A nanobody against dihydrofolate reductase

The surface of dihydrofolate reductase covered by this nanobody was made of helices, their flanking loops and a short stretch of strand, with nonpolar side chains lying among charged groups and exposed backbone. All structures described here were computed, and every verdict on binding came from a prediction, not a measurement.

Target sequence: MYHSTQVNLIAAVAKNRAIGYQNQLLFHIEADLKRFKALTLHHPIIMGRHTFLSLPHGPLPQRRNIVLSQTVPAFDGCEVATSLEAALQLCAHAPEVFIIGGASVYQQAMPFADKLYLTEVDVTSKQADAFFPPFTDWVLTNHEHFPKTSTLPTFSFNIYEK

Starting nanobody sequence: QVQLQESGGGLVQPGGSLRLSCAASGFTFGDHMMSWVRQAPGEGREWVSGINAAGNVTDYADSVKGRFTIARDNVKNTLYLLMDSLKSDDTAVYYCAKHNALTIGAEGRIIDSWGQGTQVTVSS

Predicted starting complex, target first:
């Protein structure tokens, strides 16, 4: 919680909390993309510059895109904040906000977080370079399991709360 | 099969300029974030610059900001690095790097393919 705003973290993670993993094309999970859109649509999203750089077409439509940067001028379609707390202040009138990455921003957001929306994919990342923060004290409150198919690994949609 | 072929490296004096190119094939180039990564002798790899799939968002390491410009041509499937005001510290092998295509809700996607690299040497 930040003032009266619910703070949600949303991520897709592999085993050992890896959030940067290879072969995304082999594990393109259409259901996860639809879930991400459904959850975040019409809510503010907060991200670091590296996550923003990874968005194929720049800012995501129908959402306030807030990018954390101390040095970058304004981007079309985005708000820029110099810190996570400054970004959360910009969201003070929103009922909910979604932290969409990356690893540093997730780490900074954990003290404020109310819900973790995690897509947990049962794969081992061979060359992970970024990780979701530990969440061992969180309670699983919703679990939806998807068994392995010929084209997709086992994965689950999980919601964790304090 | 993904292929990334860098060119345009060479020997240049301090203050000089070079333009690196990376010809890409074997994947849909316009769907991927691309980066330049360099490795100086005896050092680890250092991320230099990145550009999103559409080419409308760029970022740079502090060590090259204001001197280097990343660009892409999605019609020619080519990534560029324009290097100005070169310093001896810029001496390295420069690699073209392909990231995974799917990036929604994720950061730090692993570079899944590398080129062979092109040598840049800045010496007086």
């Amino acid at each position: 919680m930040y003032h009266s705003t619910q703070v949600n973290l949303i991520a897709a993670v592999a085993k050992n909390r890896a959030i940067g993993y290879q072969n995304q094309l082999l594990f393109h999970i259409e259901a996860d993309l639809k879930r991400f859109k459904a959850l975040t649509l019409h809510h503010p999203i907060i991200m670091g510059r590296h996550t923003f750089l990874s968005l194929p077409h720049g800012p995501l439509p129908q959402r306030r895109n807030i990018v954390l940067s101390q040095t970058v001028p304004a981007f079309d379609g985005c708000e820029v904040a110099t810190s996570l707390e400054a970004a959360l202040q910009l969201c003070a009138h929103a009922p909910e906000v979604f932290i969409i990455g990356g690893a540093s921003v997730y780490q900074q957001a954990m003290p404020f977080a109310d819900k973790l929306y995690l897509t947990e994919v049962d794969v081992t990342s061979k060359q992970a370079d970024a990780f979701f923060p530990p969440f061992t004290d969180w309670v699983l409150t919703n679990h939806e399991h998807f068994p392995k198919t010929s084209t997709l690994p086992t994965f689950s949609f999980n919601i964790y709360e304090k | 099969q993904v292929q990334l072929q860098e060119s345009g490296g060479g020997l240049v004096q301090p203050g000089g300029s070079l333009r690196l190119s990376c010809a890409a094939s074997g994947f849909t180039f316009g769907d991927h974030m691309m980066s330049w990564v360099r490795q100086a002798p005896g050092e680890g790899r250092e991320w230099v610059s990145g550009i999103n799939a559409a080419g409308n968002v760029t970022d740079y390491a502090d060590s090259v900001k204001g001197r280097f410009t990343i660009a892409r041509d999605n019609v020619k499937n080519t990534l560029y690095l324009l290097m100005d005001s070169l310093k001896s510290d810029d001496t390295a092998v420069y690699y073209c790097a392909k990231h995974n295509a799917l990036t929604i809700g994720a950061e730090g996607r692993i570079i899944d393919s590398w080129g062979q690299g092109t040598q840049v040497t800045v010496s007086s």

Numbering runs sequentially along each chain, not by an antibody scheme, and residues belong to the nanobody unless marked as the target's. Each design was built on and compared with the baseline, the best sequence up to that point.

The first design combined A53K in CDR2 with A106T in CDR3. A53 had rested on target P56, while A106 had grazed target I19 and T51. The pair came out far behind in the prediction. No reliable binding arrangement emerged, so neither replacement could be singled out.

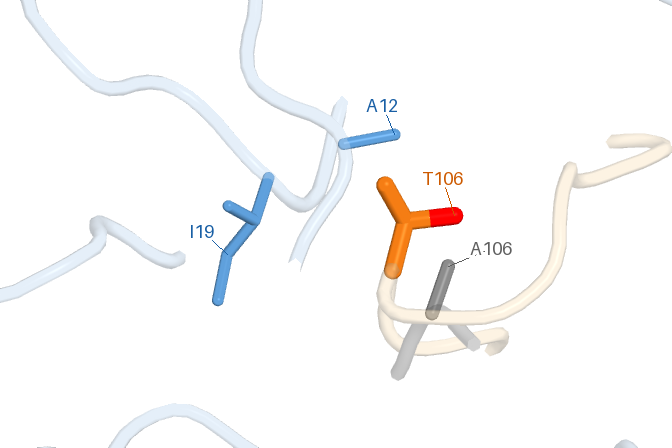
A106T near target A12 and I19, with the old side chain in gray, the new one in orange and target residues in blue. The close-ups each come from a single predicted structure, whose polar contacts are dashed; the text goes by what most predictions agree on, which may be fewer bonds.

N52H and I104M replaced an asparagine that touched target L53 and hydrogen-bonded to the target L55 backbone, and an isoleucine set against target L33 and F36. Predicted affinity decreased sharply, and the nanobody could not be placed with confidence. Either original side chain may have supplied a necessary fit.

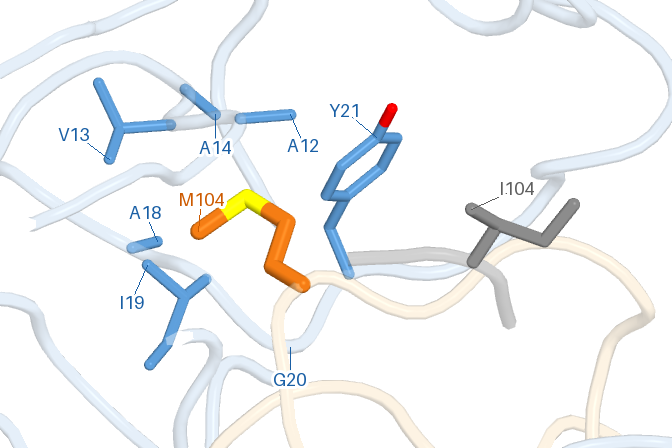
I104M, overlaid on the baseline pose, near target A12, I19 and Y21.

A53F alone enlarged the alanine beside target P56. The modelled interaction got weaker. The ring still met that proline, but the nanobody shifted and V57 reached target F75, suggesting that the extra bulk displaced the loop.

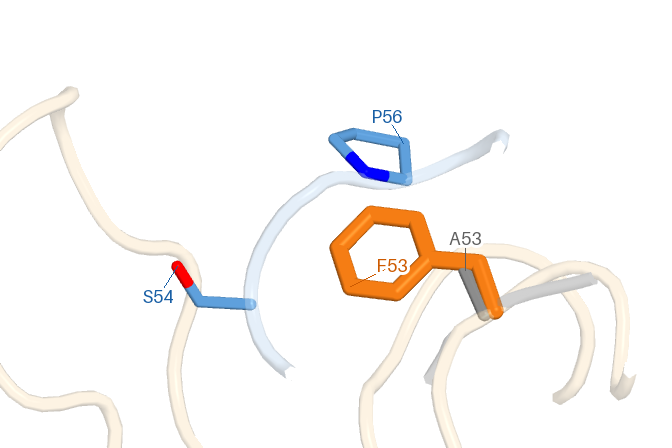
A53F beside target S54 and P56.

V57W and T58Y changed a valine lying against target F52 and L53 and a threonine that only brushed the latter. The combination was expected to hurt. W57 added target F75, but D59 lost its packing against target L53, so the larger rings may have disturbed a neighbour.

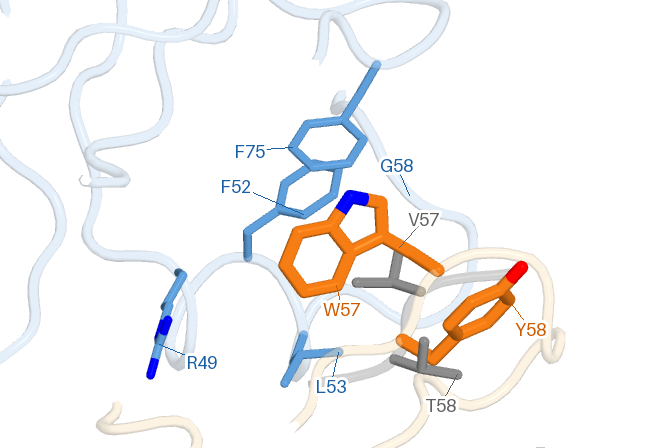
V57W and T58Y with target F52, L53 and F75.

I51L and G108M altered residues in marginal contact with target L53 and H50, respectively. This design fell behind in the prediction. M108 reached target S54, and contacts appeared elsewhere with target R49, Y106 and A130, gains that left the decline unexplained.

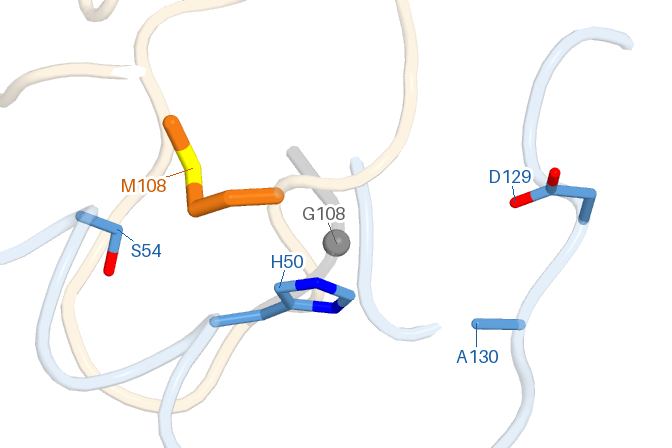
G108M near target H50, S54 and A130.

G50W was paired with D59Y. G50 had skimmed target L53, while D59 had leaned on that leucine and formed a salt bridge with target R49. The pair was predicted to be very harmful, and no dependable complex was obtained. Crowding and loss of the charge pair were both plausible causes.

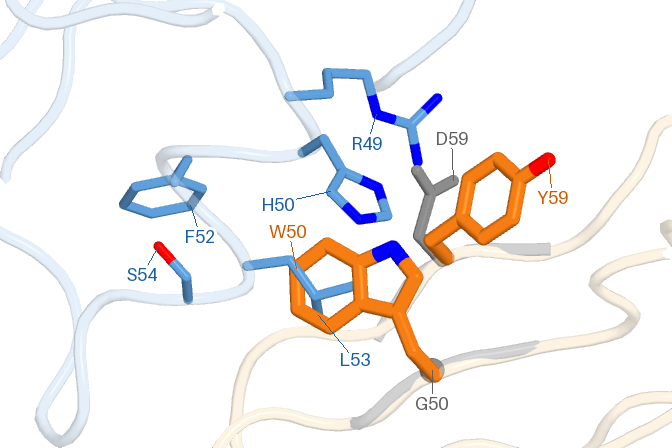
D59Y and G50W, overlaid on the baseline pose, near target R49 and L53.

G108H and I111L replaced the glycine near target H50 and an isoleucine with no consistent target contact. Predicted affinity stayed about the same, and the baseline was kept. H108 met target S54, and the backbones of the new residues hydrogen-bonded to target H50 and Q22, without evident net benefit.

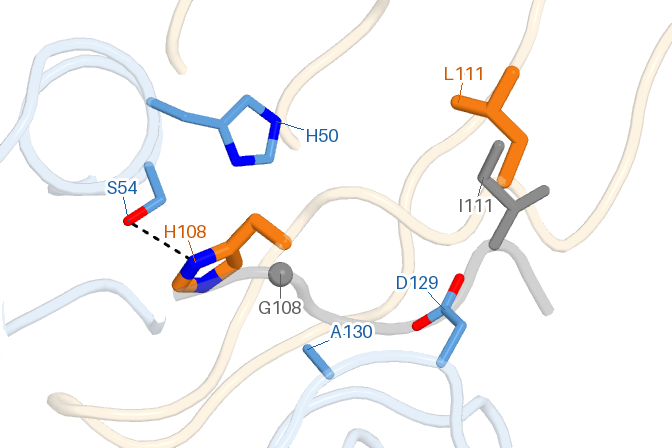
G108H and I111L, with target H50, S54 and D129.

M33Y and D59Y changed the CDR1 methionine covering target L53 and S54 and the aspartate paired with target R49. The modelled interaction became much weaker, with no trustworthy pose. Both designs containing D59Y had fared alike, which pointed toward the salt bridge without isolating it.

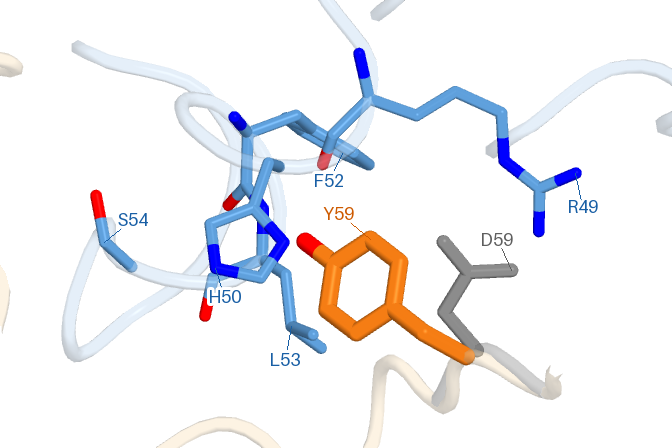
D59Y, overlaid on the baseline pose, beside target R49 and L53.

N100P and E107D both lay in CDR3. N100 had scarcely reached target Q24, whereas E107 had contacted target H50 and G102 and hydrogen-bonded to the target A103 backbone. The design came out ahead in the prediction and became the baseline. D107 made only glancing contacts, the Y60 backbone gained a hydrogen bond to target R49, and K65 no longer sat near that like charge. Proline added no contact and may instead have restrained the loop.

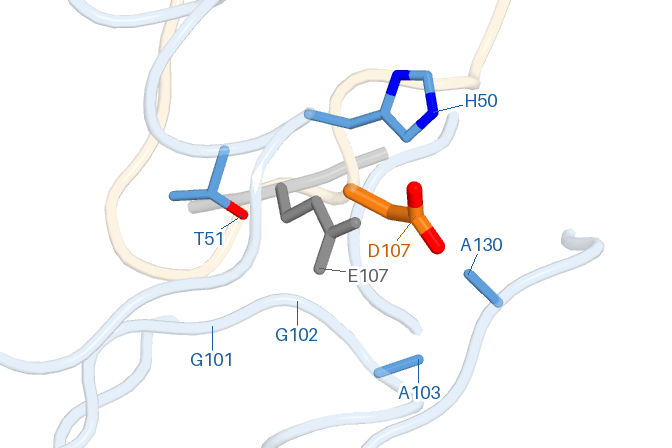
E107D among target H50, G102 and A103.

L102D put a charge in place of a leucine that now lay across target S54, L55 and P56. Predicted affinity decreased. Aspartate retained only target P56, and hydrogen bonds from the Y60 and I104 backbones to target R49 and A12 disappeared. A carboxylate, costly to strip of water, probably suited this largely nonpolar patch poorly.

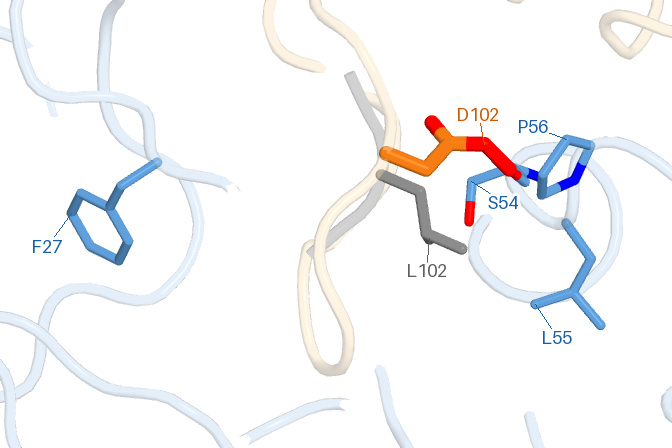
L102D beside target S54, L55 and P56.

L102P replaced the same leucine, together with I110R at a residue resting on target G20. The modelled interaction got stronger, and both replacements were carried forward. P102 kept only target P56, but R110 lay against target Y21 and hydrogen-bonded to target Q127, while D107 gained a backbone hydrogen bond with target T51. These polar contacts may have outweighed the reduced packing, although neither replacement was tested alone.

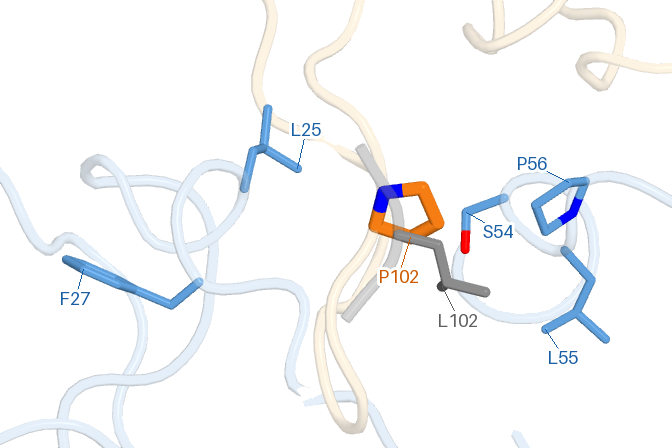
L102P near target S54, L55 and P56.

G105V and A106I enlarged two small CDR3 residues. G105 had loosely bordered target I19, I100 through A103, and Y106, and the A106 backbone had hydrogen-bonded to target T51. Together they were predicted to be harmful. That bond survived and V105 reached target A12, but contacts with target A11, R49 and P56 were lost, as though the bulk had altered the nanobody's seating.

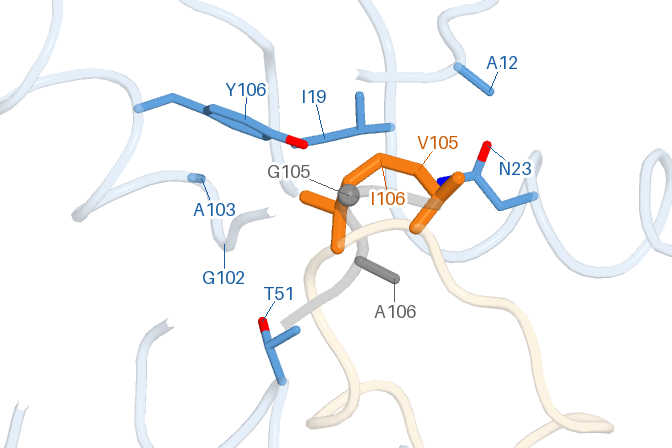
A106I and G105V among target A12, I19 and T51.

A106I was then made alone, at the alanine bonded to target T51. It too trailed the baseline in the prediction. Its own bond persisted, but I104 and D107 lost their backbone bonds to target A12 and T51, suggesting that the branched side chain distorted the loop on either side.

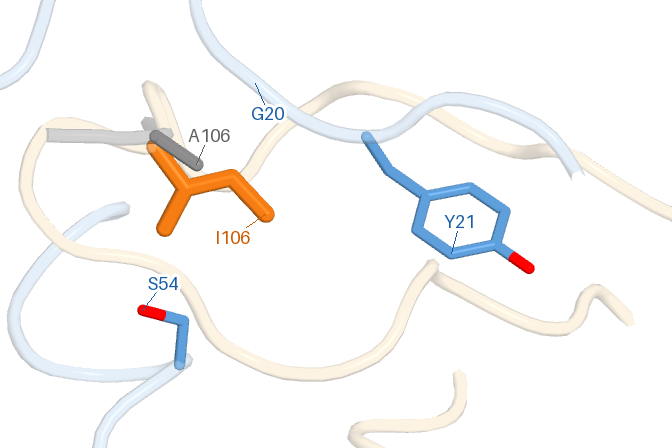
A106I near target G20, Y21 and S54.

G50M and G108M added long side chains where one glycine had grazed target L53 and the other target H50 and S54. Predicted affinity dropped steeply, and the pose was uncertain. Because position 108 had accepted histidine in an earlier pair, crowding at position 50 seemed the likelier cause.

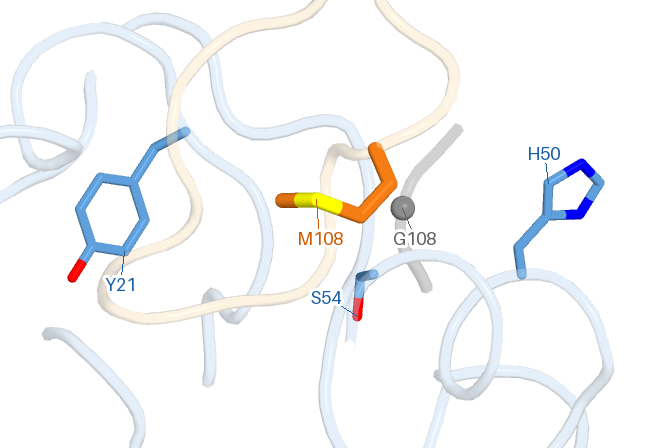
G108M with target Y21, H50 and S54.

M33R and P100N replaced the methionine on target L53 and S54 and a proline without a lasting target contact. The design came out far behind in the prediction. R33 traded packing for a hydrogen bond to the target L53 backbone, and contacts with target R49 and T51 were lost. Either replacement could have been responsible.

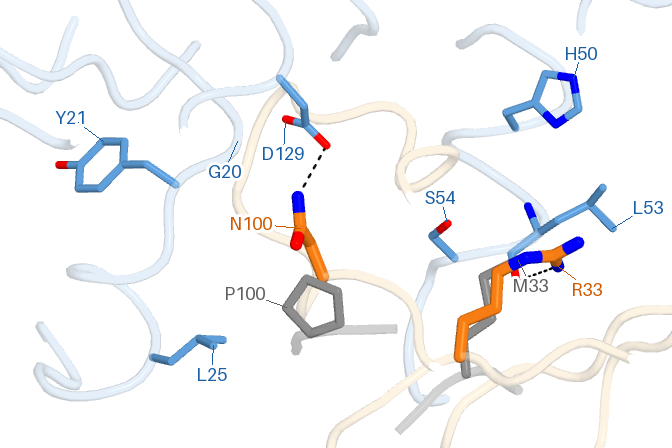
M33R and P100N with target L25, L53 and S54.

P100N by itself restored the starting residue at that non-contacting position. The modelled interaction again became much weaker. N100 merely brushed target L26, yet I104 lost its contacts with target A11 and A12, and N52 its bond to target P56. Proline therefore appeared to act indirectly, probably by holding CDR3 in shape.

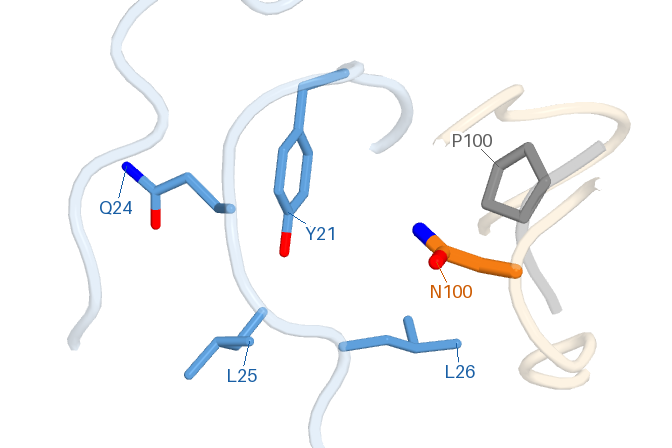
P100N near target Q24, L25 and L26.

P102W placed a large aromatic ring where proline had contacted only target P56. Predicted affinity increased, and the replacement joined the baseline. Tryptophan spanned target F36, S54, L55 and P56, and probably covered this nonpolar patch more fully.

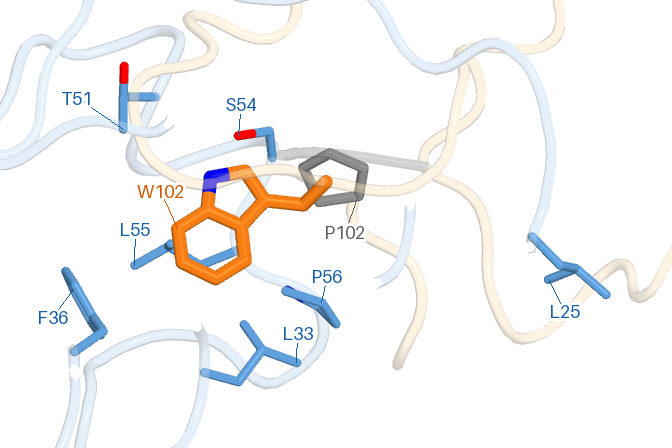
P102W among target F36, S54, L55 and P56.

I51F and T58I changed two residues lightly touching target L53, with T58 also near target F75. The pair was expected to hurt greatly and was not kept. Both new side chains stayed peripheral, while W47 and D62 gained contacts with target L53 and T71. These contacts did not account for the loss.

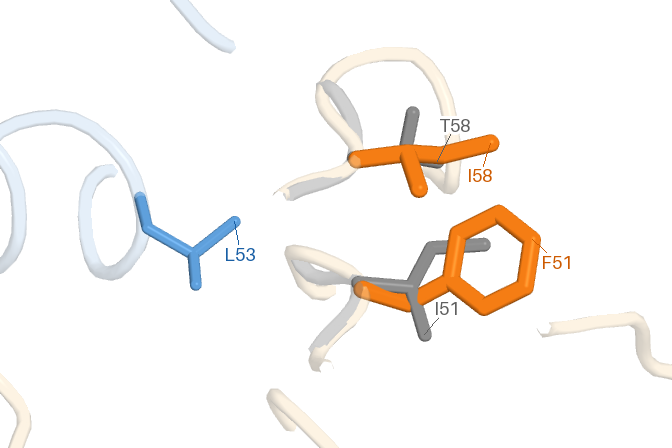
T58I and I51F beside target L53.

The best design overall carried N100P, L102W, E107D and I110R relative to the start, and stood far ahead of it in the prediction, with a confidently modelled interface.

Its sequence was: QVQLQESGGGLVQPGGSLRLSCAASGFTFGDHMMSWVRQAPGEGREWVSGINAAGNVTDYADSVKGRFTIARDNVKNTLYLLMDSLKSDDTAVYYCAKHPAWTIGADGRRIDSWGQGTQVTVSS

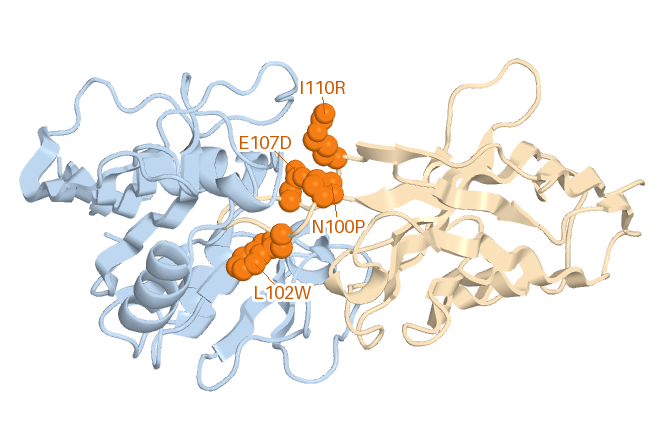
The whole final complex, with the target in pale blue, the nanobody in pale orange and side chains that differ from the start as orange spheres.

On this target, the predictions favored nonpolar cover supported by well-placed polar groups. M33 and V57 covered target F52 through S54, N52 and A54 hydrogen-bonded to the adjoining target backbone, and an acidic D59 paired with target R49, although K65 again lay near that arginine in the best design. In CDR3, they favored a broad aromatic side chain at 102, an aliphatic I104 against target I10, A11, L33 and F36, and proline at 100 despite its lack of direct contact. D107 and R110 hydrogen-bonded to target T51 and Q127, though each was tested only in a pair.

The predictions disfavored a negative charge at 102 and bulk at 53 or 106. On the less certain evidence of paired replacements, they also disfavored enlarging G50, removing the acid at 59, and changing I51 or T58. Added contacts alone were a poor guide, since several designs gained them and still fell behind in the prediction.